# A nanobody against an acidic surface of ScmC

This site poses a problem of mixed chemistry: carboxylates, which are costly to bury without a partner, lie among tyrosines and aliphatic side chains on a helix and a neighbouring strand. The target is SynChlorMet cassette protein ScmC from Oscillospiraceae, and the binder is a 113-residue nanobody. All structures and outcomes here are computational predictions, untested by experiment.

Target: MNRYKIADLGVEIKSLQKTLKVRSKPYICEDVEKIDIKIHMTDEKLQKLKDKHPTLGFDELEYIFTGFAFSNSILDFNGFCLHSSAVSVDNKAVLFSAPCGTGKSTHTRLWTEYFGKEKAVIINDDKPAIRLVDDVFYVYGTPWSGKNNIHTNIKVPLQAIVFIRQSEENYVEVLKSREVVKLLMEQSLRPFSSNNDGMSNLLNILDSIIKKIPIYRLGCNISMDAVELIYSTVNGA

Starting nanobody: DVQLQASGGGSVQAGGSLRLSCVASQNISSLNGLGWYRQVPGSQRERVALIIGGEIHYAGSVEGRFTISRDNAKNSIYLQMNNLKPEDSAVYYCRAILGRIYWGQGTQVTVSS

Predicted starting complex, target first:
Amino acid sequence: MNRYKIADLGVEIKSLQKTLKVRSKPYICEDVEKIDIKIHMTDEKLQKLKDKHPTLGFDELEYIFTGFAFSNSILDFNGFCLHSSAVSVDNKAVLFSAPCGTGKSTHTRLWTEYFGKEKAVIINDDKPAIRLVDDVFYVYGTPWSGKNNIHTNIKVPLQAIVFIRQSEENYVEVLKSREVVKLLMEQSLRPFSSNNDGMSNLLNILDSIIKKIPIYRLGCNISMDAVELIYSTVNGA
Amino acid sequence: DVQLQASGGGSVQAGGSLRLSCVASQNISSLNGLGWYRQVPGSQRERVALIIGGEIHYAGSVEGRFTISRDNAKNSIYLQMNNLKPEDSAVYYCRAILGRIYWGQGTQVTVSS
Repeated sequence: MNRYKIADLGVEIKSLQKTLKVRSKPYICEDVEKIDIKIHMTDEKLQKLKDKHPTLGFDELEYIFTGFAFSNSILDFNGFCLHSSAVSVDNKAVLFSAPCGTGKSTHTRLWTEYFGKEKAVIINDDKPAIRLVDDVFYVYGTPWSGKNNIHTNIKVPLQAIVFIRQSEENYVEVLKSREVVKLLMEQSLRPFSSNNDGMSNLLNILDSIIKKIPIYRLGCNISMDAVELIYSTVNGA
Repeated sequence: DVQLQASGGGSVQAGGSLRLSCVASQNISSLNGLGWYRQVPGSQRERVALIIGGEIHYAGSVEGRFTISRDNAKNSIYLQMNNLKPEDSAVYYCRAILGRIYWGQGTQVTVSS
């Protein structure tokens, strides 16, 4: 059982499997004074998950479902997890969100190629955490980073959220409020049904996001032109 | 729809200078991603100089020799190219961004040894 600092929160994790232990190592903080979140996997819980999902291994089940537990718990701390790939350039974070298989990770990889790995850092390639702290939205790395295991233990102010659509021609548009709400709800990790306050907390945070954070659609192909298009748009003239 | 008109190309000896100009159909203060790119036949178009997010970026091969600038009153962007080398020979394109990428027509630069 180890103590961690994740999204500026004290997190106690009791894990039984290797993937979570390995991927959480960058977040180890033995000196954390307050435990805000407890994620304790037991043999009984893990076996129940295996019974429900027989085609998944124990290692995968622990990794996935502890990610859901974290995302549900962070709702009590003015935060949520967005299914996205998050990249930082010049201490400003841009999140690229889309349904699985649409190319969000491919696009943020293009950012690292365009700017170089020293300048463009992928914060998290699957489930970055977003928290409102002192009227600023921050993006945090987390251990739950998807298949490619790309995550960095950093905290970066949120600059923009971009919903990706595959397109042969590159274009950017500003999304209307109704469409933005739909997309954010679809891509946000939802509270458990047993968490009665969780949905209200999520809706309150998403409302604040919509009011404060620019949100775009990027229709794009796999090109450096797509990177330049969206980068120039979020940074304005 | 943004229209860009590039000019100022030509032939010059190595070590010489040229100044490229690009006039936009719209007020350039409303455009983003103003820049110059170049292309040698058979190769991909490459960035030469770019004004983006309030910062100026140069390709390593031209840094210190080329200078991008803008004149909002003349609705123009410029590329001053000093100490030209034969490897700078290419077709040069100006570019702007307004929800989409817009390219100017190319202007040929030829640098002889």

Numbering is sequential along each chain, not an antibody scheme. Every mutation is in the binder.

## CDR2 and the target helix

The first variant puts valine in place of Gly53, a CDR2 residue that only grazes the target's Asn235 and Gly236. With this mutation, the complex is predicted to be much more stable, and valine is carried forward. It rests against the target's Tyr231 and Asn235, probably covering surface that glycine leaves bare. The interface also adjusts: the binder's Arg47 and Glu55 gain salt bridges to the target's Glu228 and Lys119 respectively, while its Asn32 loses a hydrogen bond.

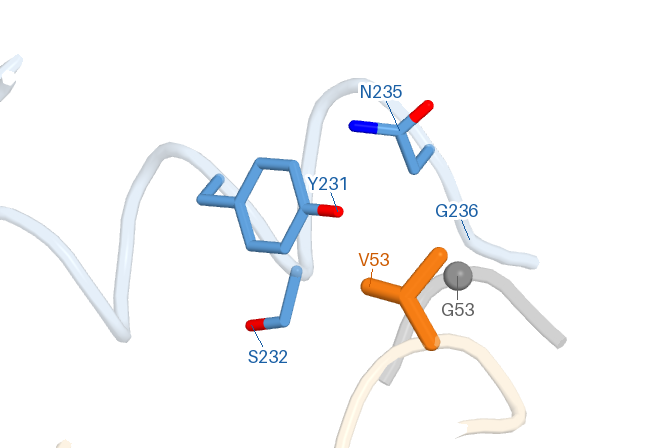
Valine in place of Gly53 near the target's Tyr231 and Asn235, with the old side chain gray, the new one orange and target residues blue. These views use one predicted model apiece and draw its polar contacts as dashes; the text counts only contacts that most of the models share.

Next come valine in place of Ile52, which lies against the target's Glu228, Tyr231 and Ser232, and tryptophan in place of CDR3's Arg95, which pairs with the target's Asp225 and Glu228. Together they likely make a far looser binder than the best design so far. No reliable binding mode emerges. Lost charge pairing is plausible, but the mutations cannot be separated.

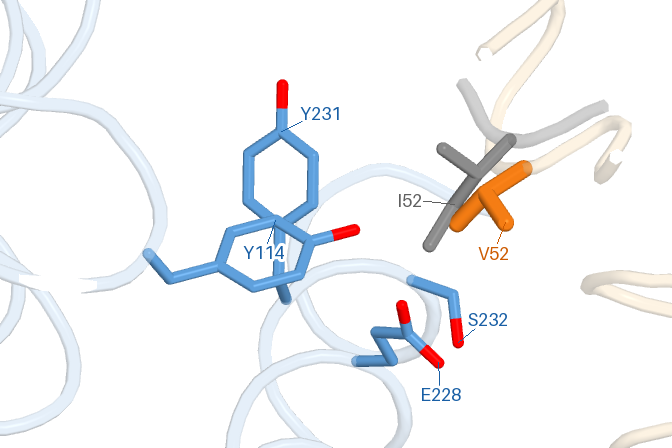
Valine in place of Ile52, overlaid on the earlier pose, near the target's Glu228, Tyr231 and Ser232.

## CDR3 and the target strand

In CDR3, Gly99 makes a main-chain hydrogen bond with the target's Val172, while Arg100 forms a salt bridge with the target's Glu169 and lies against its Tyr171. Next to the best design so far, a variant with leucine in place of Gly99 and asparagine in place of Arg100 is predicted to bind much worse. Leucine keeps the hydrogen bond and adds packing on Val172, but the short, neutral asparagine loses the salt bridge and hardly reaches the ring.

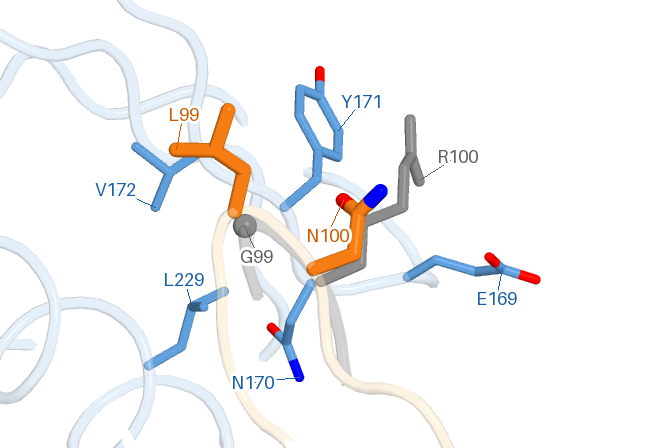
Leucine at 99 and asparagine at 100, with the target's Glu169, Tyr171 and Val172.

With tyrosine in place of Gly99 and again asparagine in place of Arg100, the modelled association is much weaker. Tyrosine keeps the main-chain bond and spreads over the target's Val172, Val174 and Thr233. Suspicion falls on the shared asparagine.

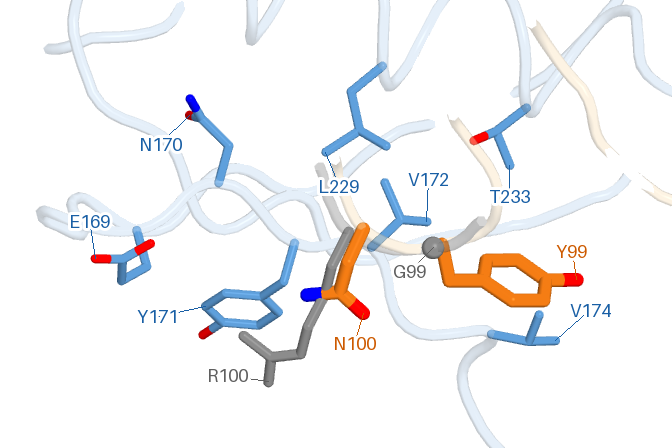
Tyrosine at 99 and asparagine at 100, with the target's Tyr171, Val172, Val174 and Thr233.

With lysine in place of Arg95 and leucine in place of Arg100, changing both salt-bridging arginines, the binder is expected to hold less tightly. Lysine still pairs with the target's Asp225 and Glu228, and leucine still meets Tyr171, so the missing bridge to Glu169 is the likelier cost.

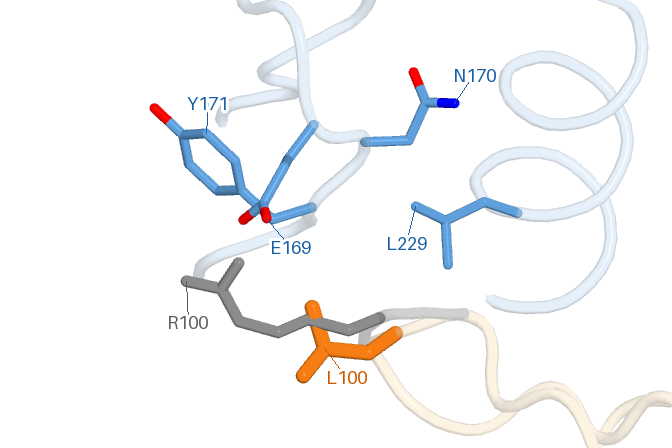
Leucine in place of Arg100, near the target's Glu169 and Tyr171.

Another variant combines lysine in place of His57, a CDR2 residue with no persistent contact, and leucine in place of the main-chain-bonded Gly99. The complex is predicted to be more stable, and both are kept. Lysine just brushes the target's Tyr114, while leucine adds hydrophobic contact with Val172 and preserves the hydrogen bond. Either could contribute, but leucine now looks an unlikely cause of the earlier loss.

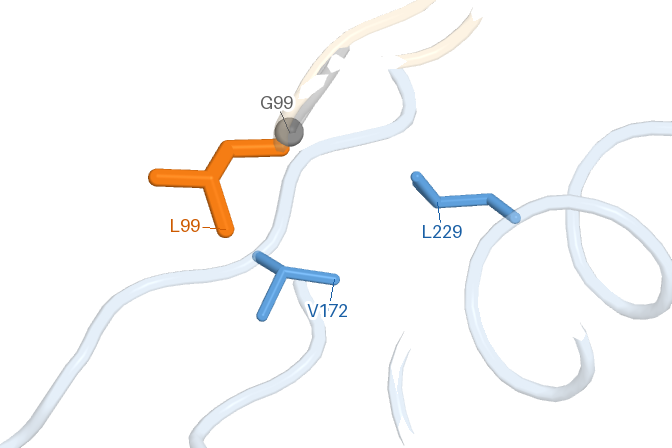
Leucine in place of Gly99, with the target's Val172 and Leu229.

## The rim and its neighbours

Aspartate in place of Ser29, a CDR1 residue that stays clear of the target, likely leaves binding about as tight as before. Aspartate finds no partner either, and serine stays.

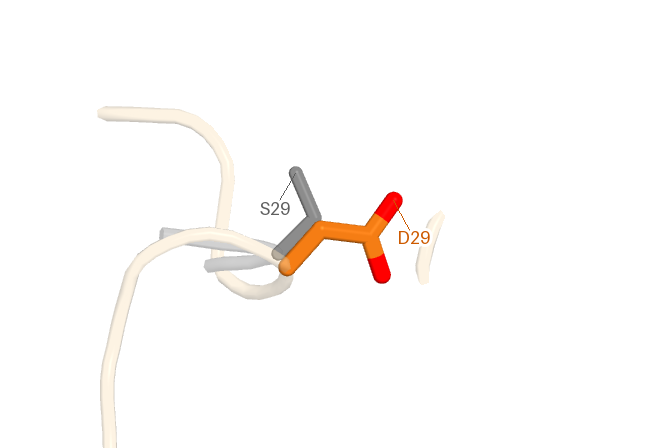
Aspartate in place of Ser29, with no target residue close enough to draw.

Now asparagine goes in place of Lys57, which skims the target's Tyr114, and leucine in place of Arg100, here resting on its Tyr171. Next to the best design so far, this variant is predicted to bind far worse. It has no dependable pose, so contacts cannot apportion the blame.

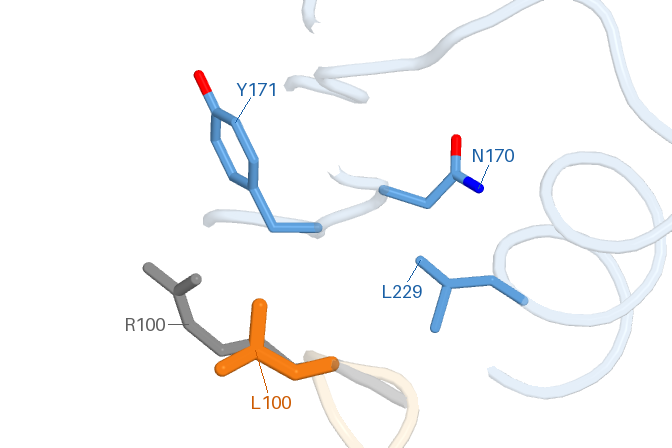
Leucine in place of Arg100, near the target's Asn170, Tyr171 and Leu229.

Alanine in place of CDR1's Gly33, which lightly touches the target's Ser232, comes with lysine in place of CDR3's Leu98, which has no lasting contact. The computed association is stronger, and both mutations are carried forward. The contacts are unchanged and do not explain this. Alanine might stiffen the loop, or lysine might suit the acidic surroundings.

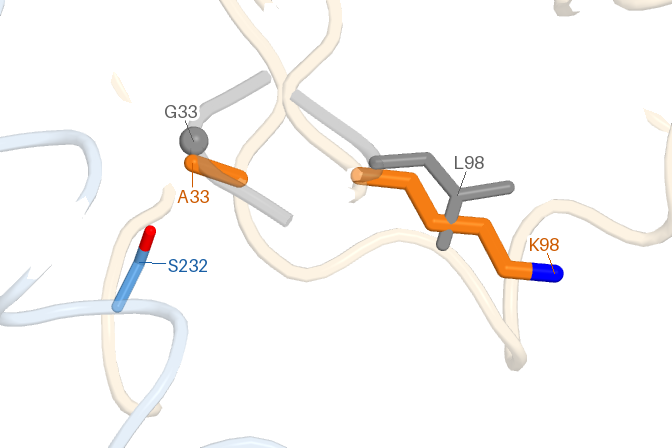
Alanine at 33 and lysine at 98, with the target's Ser232.

## Across the helix and strand

With histidine in place of Val53, which sits on the target's Tyr231 and Asn235, and asparagine in place of Arg100, the partner of its Glu169 and Tyr171, predicted binding is much less tight. Histidine keeps valine's contacts, whereas asparagine again gives up arginine's, making it the likelier cause.

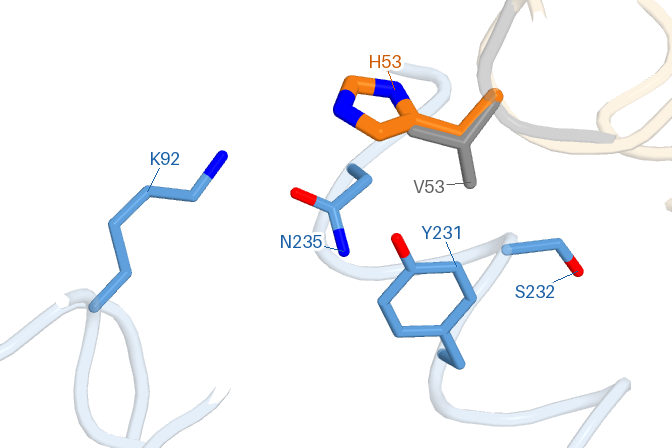
Histidine in place of Val53, near the target's Tyr231 and Asn235.

Suppose the binder acquires glutamine in place of Arg95, which bridges the target's Asp225 and Glu228, and valine in place of Leu99, which covers its Val172. The complex is then expected to be far less stable. Glutamine forms no salt bridge, and the shorter valine keeps the main-chain bond but not the packing. Both losses may matter.

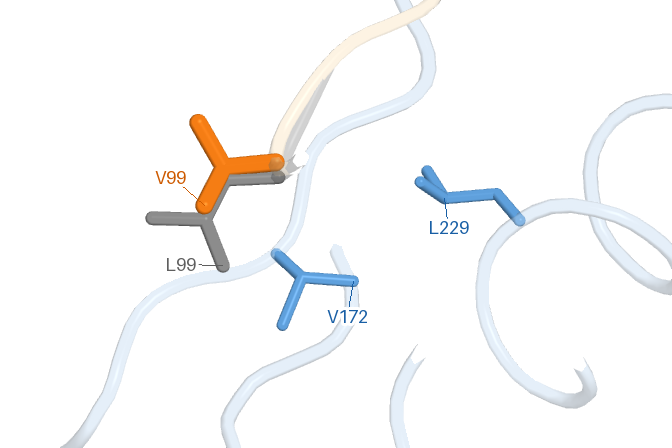
Valine in place of Leu99, with the target's Val172 and Leu229.

Leucine in place of Arg100, this time alone, tests the residue that engages the target's Glu169 and Tyr171. It likely makes a much looser binder. Contact with the ring survives but the salt bridge does not, suggesting that hydrophobic contact cannot substitute for the charge.

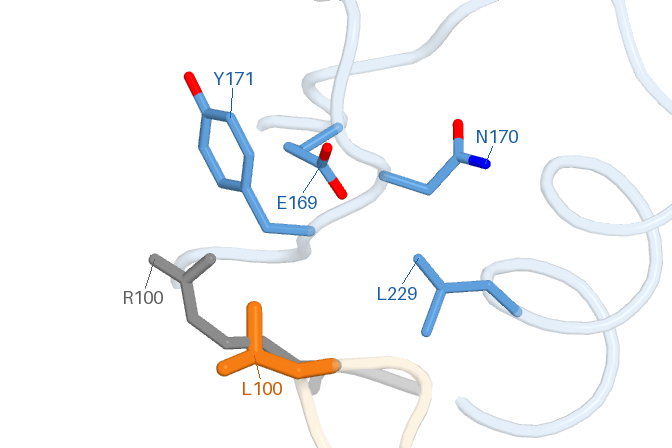
Leucine alone in place of Arg100, near the target's Glu169 and Tyr171.

Histidine in place of Ile101 changes a CDR3 residue that leans on the target's Asp225. Next to the best design so far, this variant binds much worse in the prediction. Histidine keeps that contact and adds a hydrogen bond to Asp225's backbone, so the contacts offer no explanation. Perhaps a polar ring fits less well than a branched aliphatic chain.

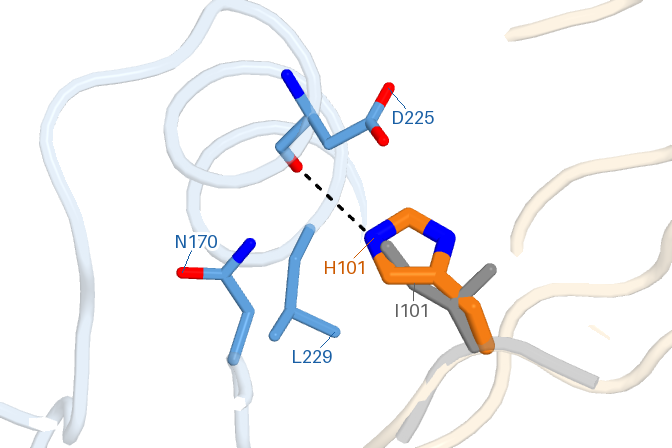
Histidine in place of Ile101, with the target's Asp225 and Leu229.

Leucine in place of Val53, beside the target's Tyr231 and Asn235, is joined by glutamine in place of the salt-bridging Arg100. The modelled association is far weaker. Leucine extends the packing to the target's Ser232, and glutamine still lies on Tyr171, but the bridge to Glu169 is gone, which probably dominates.

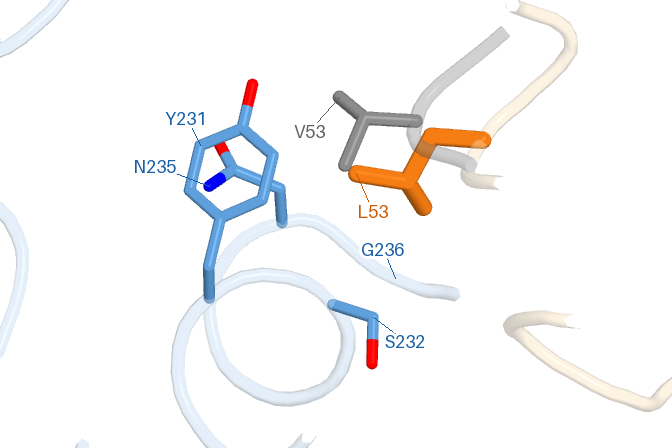
Leucine in place of Val53, with the target's Tyr231, Ser232 and Asn235.

With methionine in place of Ile52, which packs against the target helix, and asparagine in place of Arg95, which pairs with its carboxylates, the binder is predicted to hold much less tightly. Methionine keeps isoleucine's contacts and reaches the target's Tyr114, but asparagine loses touch altogether. Stranding the target's Asp225 and Glu228 without this arginine seems the greater problem.

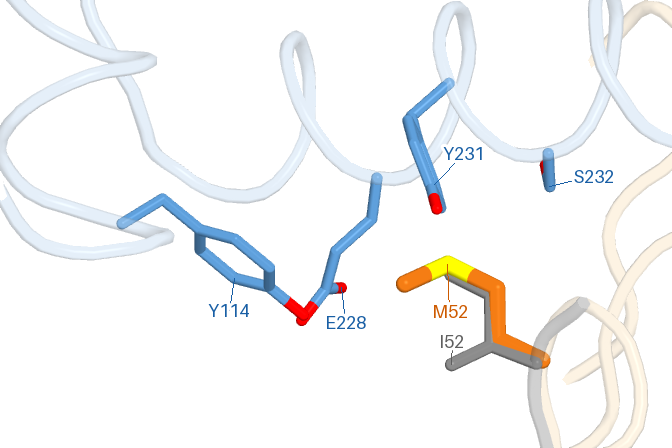
Methionine in place of Ile52, with the target's Tyr114, Glu228 and Tyr231.

Given serine in place of CDR2's Leu50, which grazes the target's Tyr114 and Glu228, and serine in place of Arg100, partner to its Glu169, the complex is computed to be far less stable. Neither serine makes substantial contact, and the binder's Arg47 loses its bonds to Tyr114 and Glu228. Leu50 may support that network, though losing Arg100 could alone explain the result.

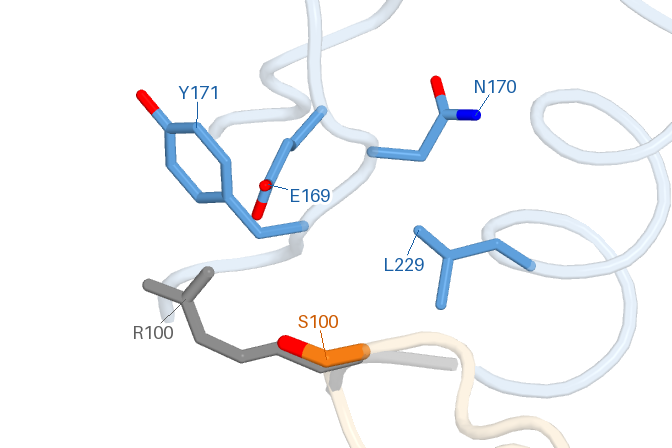
Serine in place of Arg100, near the target's Glu169 and Tyr171.

Aspartate in place of Arg100 reverses the charge facing the target's Glu169 and Tyr171, and likely makes a far looser binder. Aspartate scarcely reaches the ring and forms no salt bridge. It may also repel the glutamate.

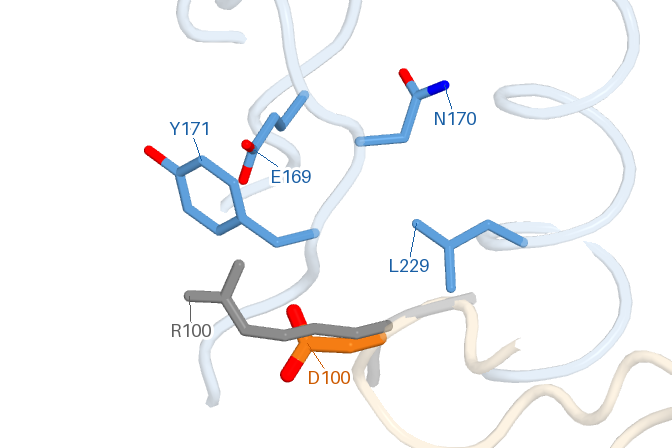
Aspartate in place of Arg100, near the target's Glu169 and Tyr171.

## What ScmC wants from a binder

The overall best design carries Ala33, Val53, Lys57, Lys98 and Leu99. It has a confidently modelled interface and is predicted to bind far better than the start.

Final nanobody: DVQLQASGGGSVQAGGSLRLSCVASQNISSLNALGWYRQVPGSQRERVALIIVGEIKYAGSVEGRFTISRDNAKNSIYLQMNNLKPEDSAVYYCRAIKLRIYWGQGTQVTVSS

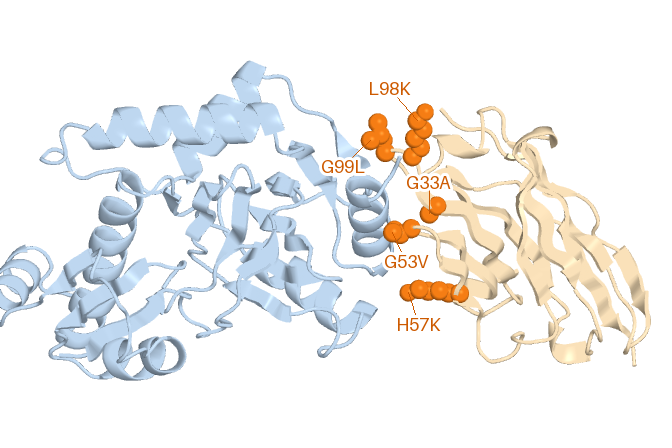
The final complex, with the target pale blue, the binder pale orange and side chains that differ from the start as orange spheres.

The predictions favor long, positive side chains facing the target's carboxylates. The clearest case is the binder's Arg100, which spans the target's Glu169 and Tyr171; every variant replacing it fares worse. The binder's Arg95 serves the target's Asp225 and Glu228, although it is never mutated alone, and lysine can make the same bridges. The framework's Arg47 and Tyr37 also engage Glu228.

Around these charges, the predictions favor aliphatic packing from the binder: Val53 and Ile52 against the target's Tyr231, Ile97 against its Leu229, Ile101 against its Asp225, and Leu99 bonded through the main chain to its Val172. They argue against neutral or acidic residues at binder position 100, against histidine at 101 and, less directly, against neutral residues at 95. In these variants, extra packing never makes up for losing either CDR3 arginine.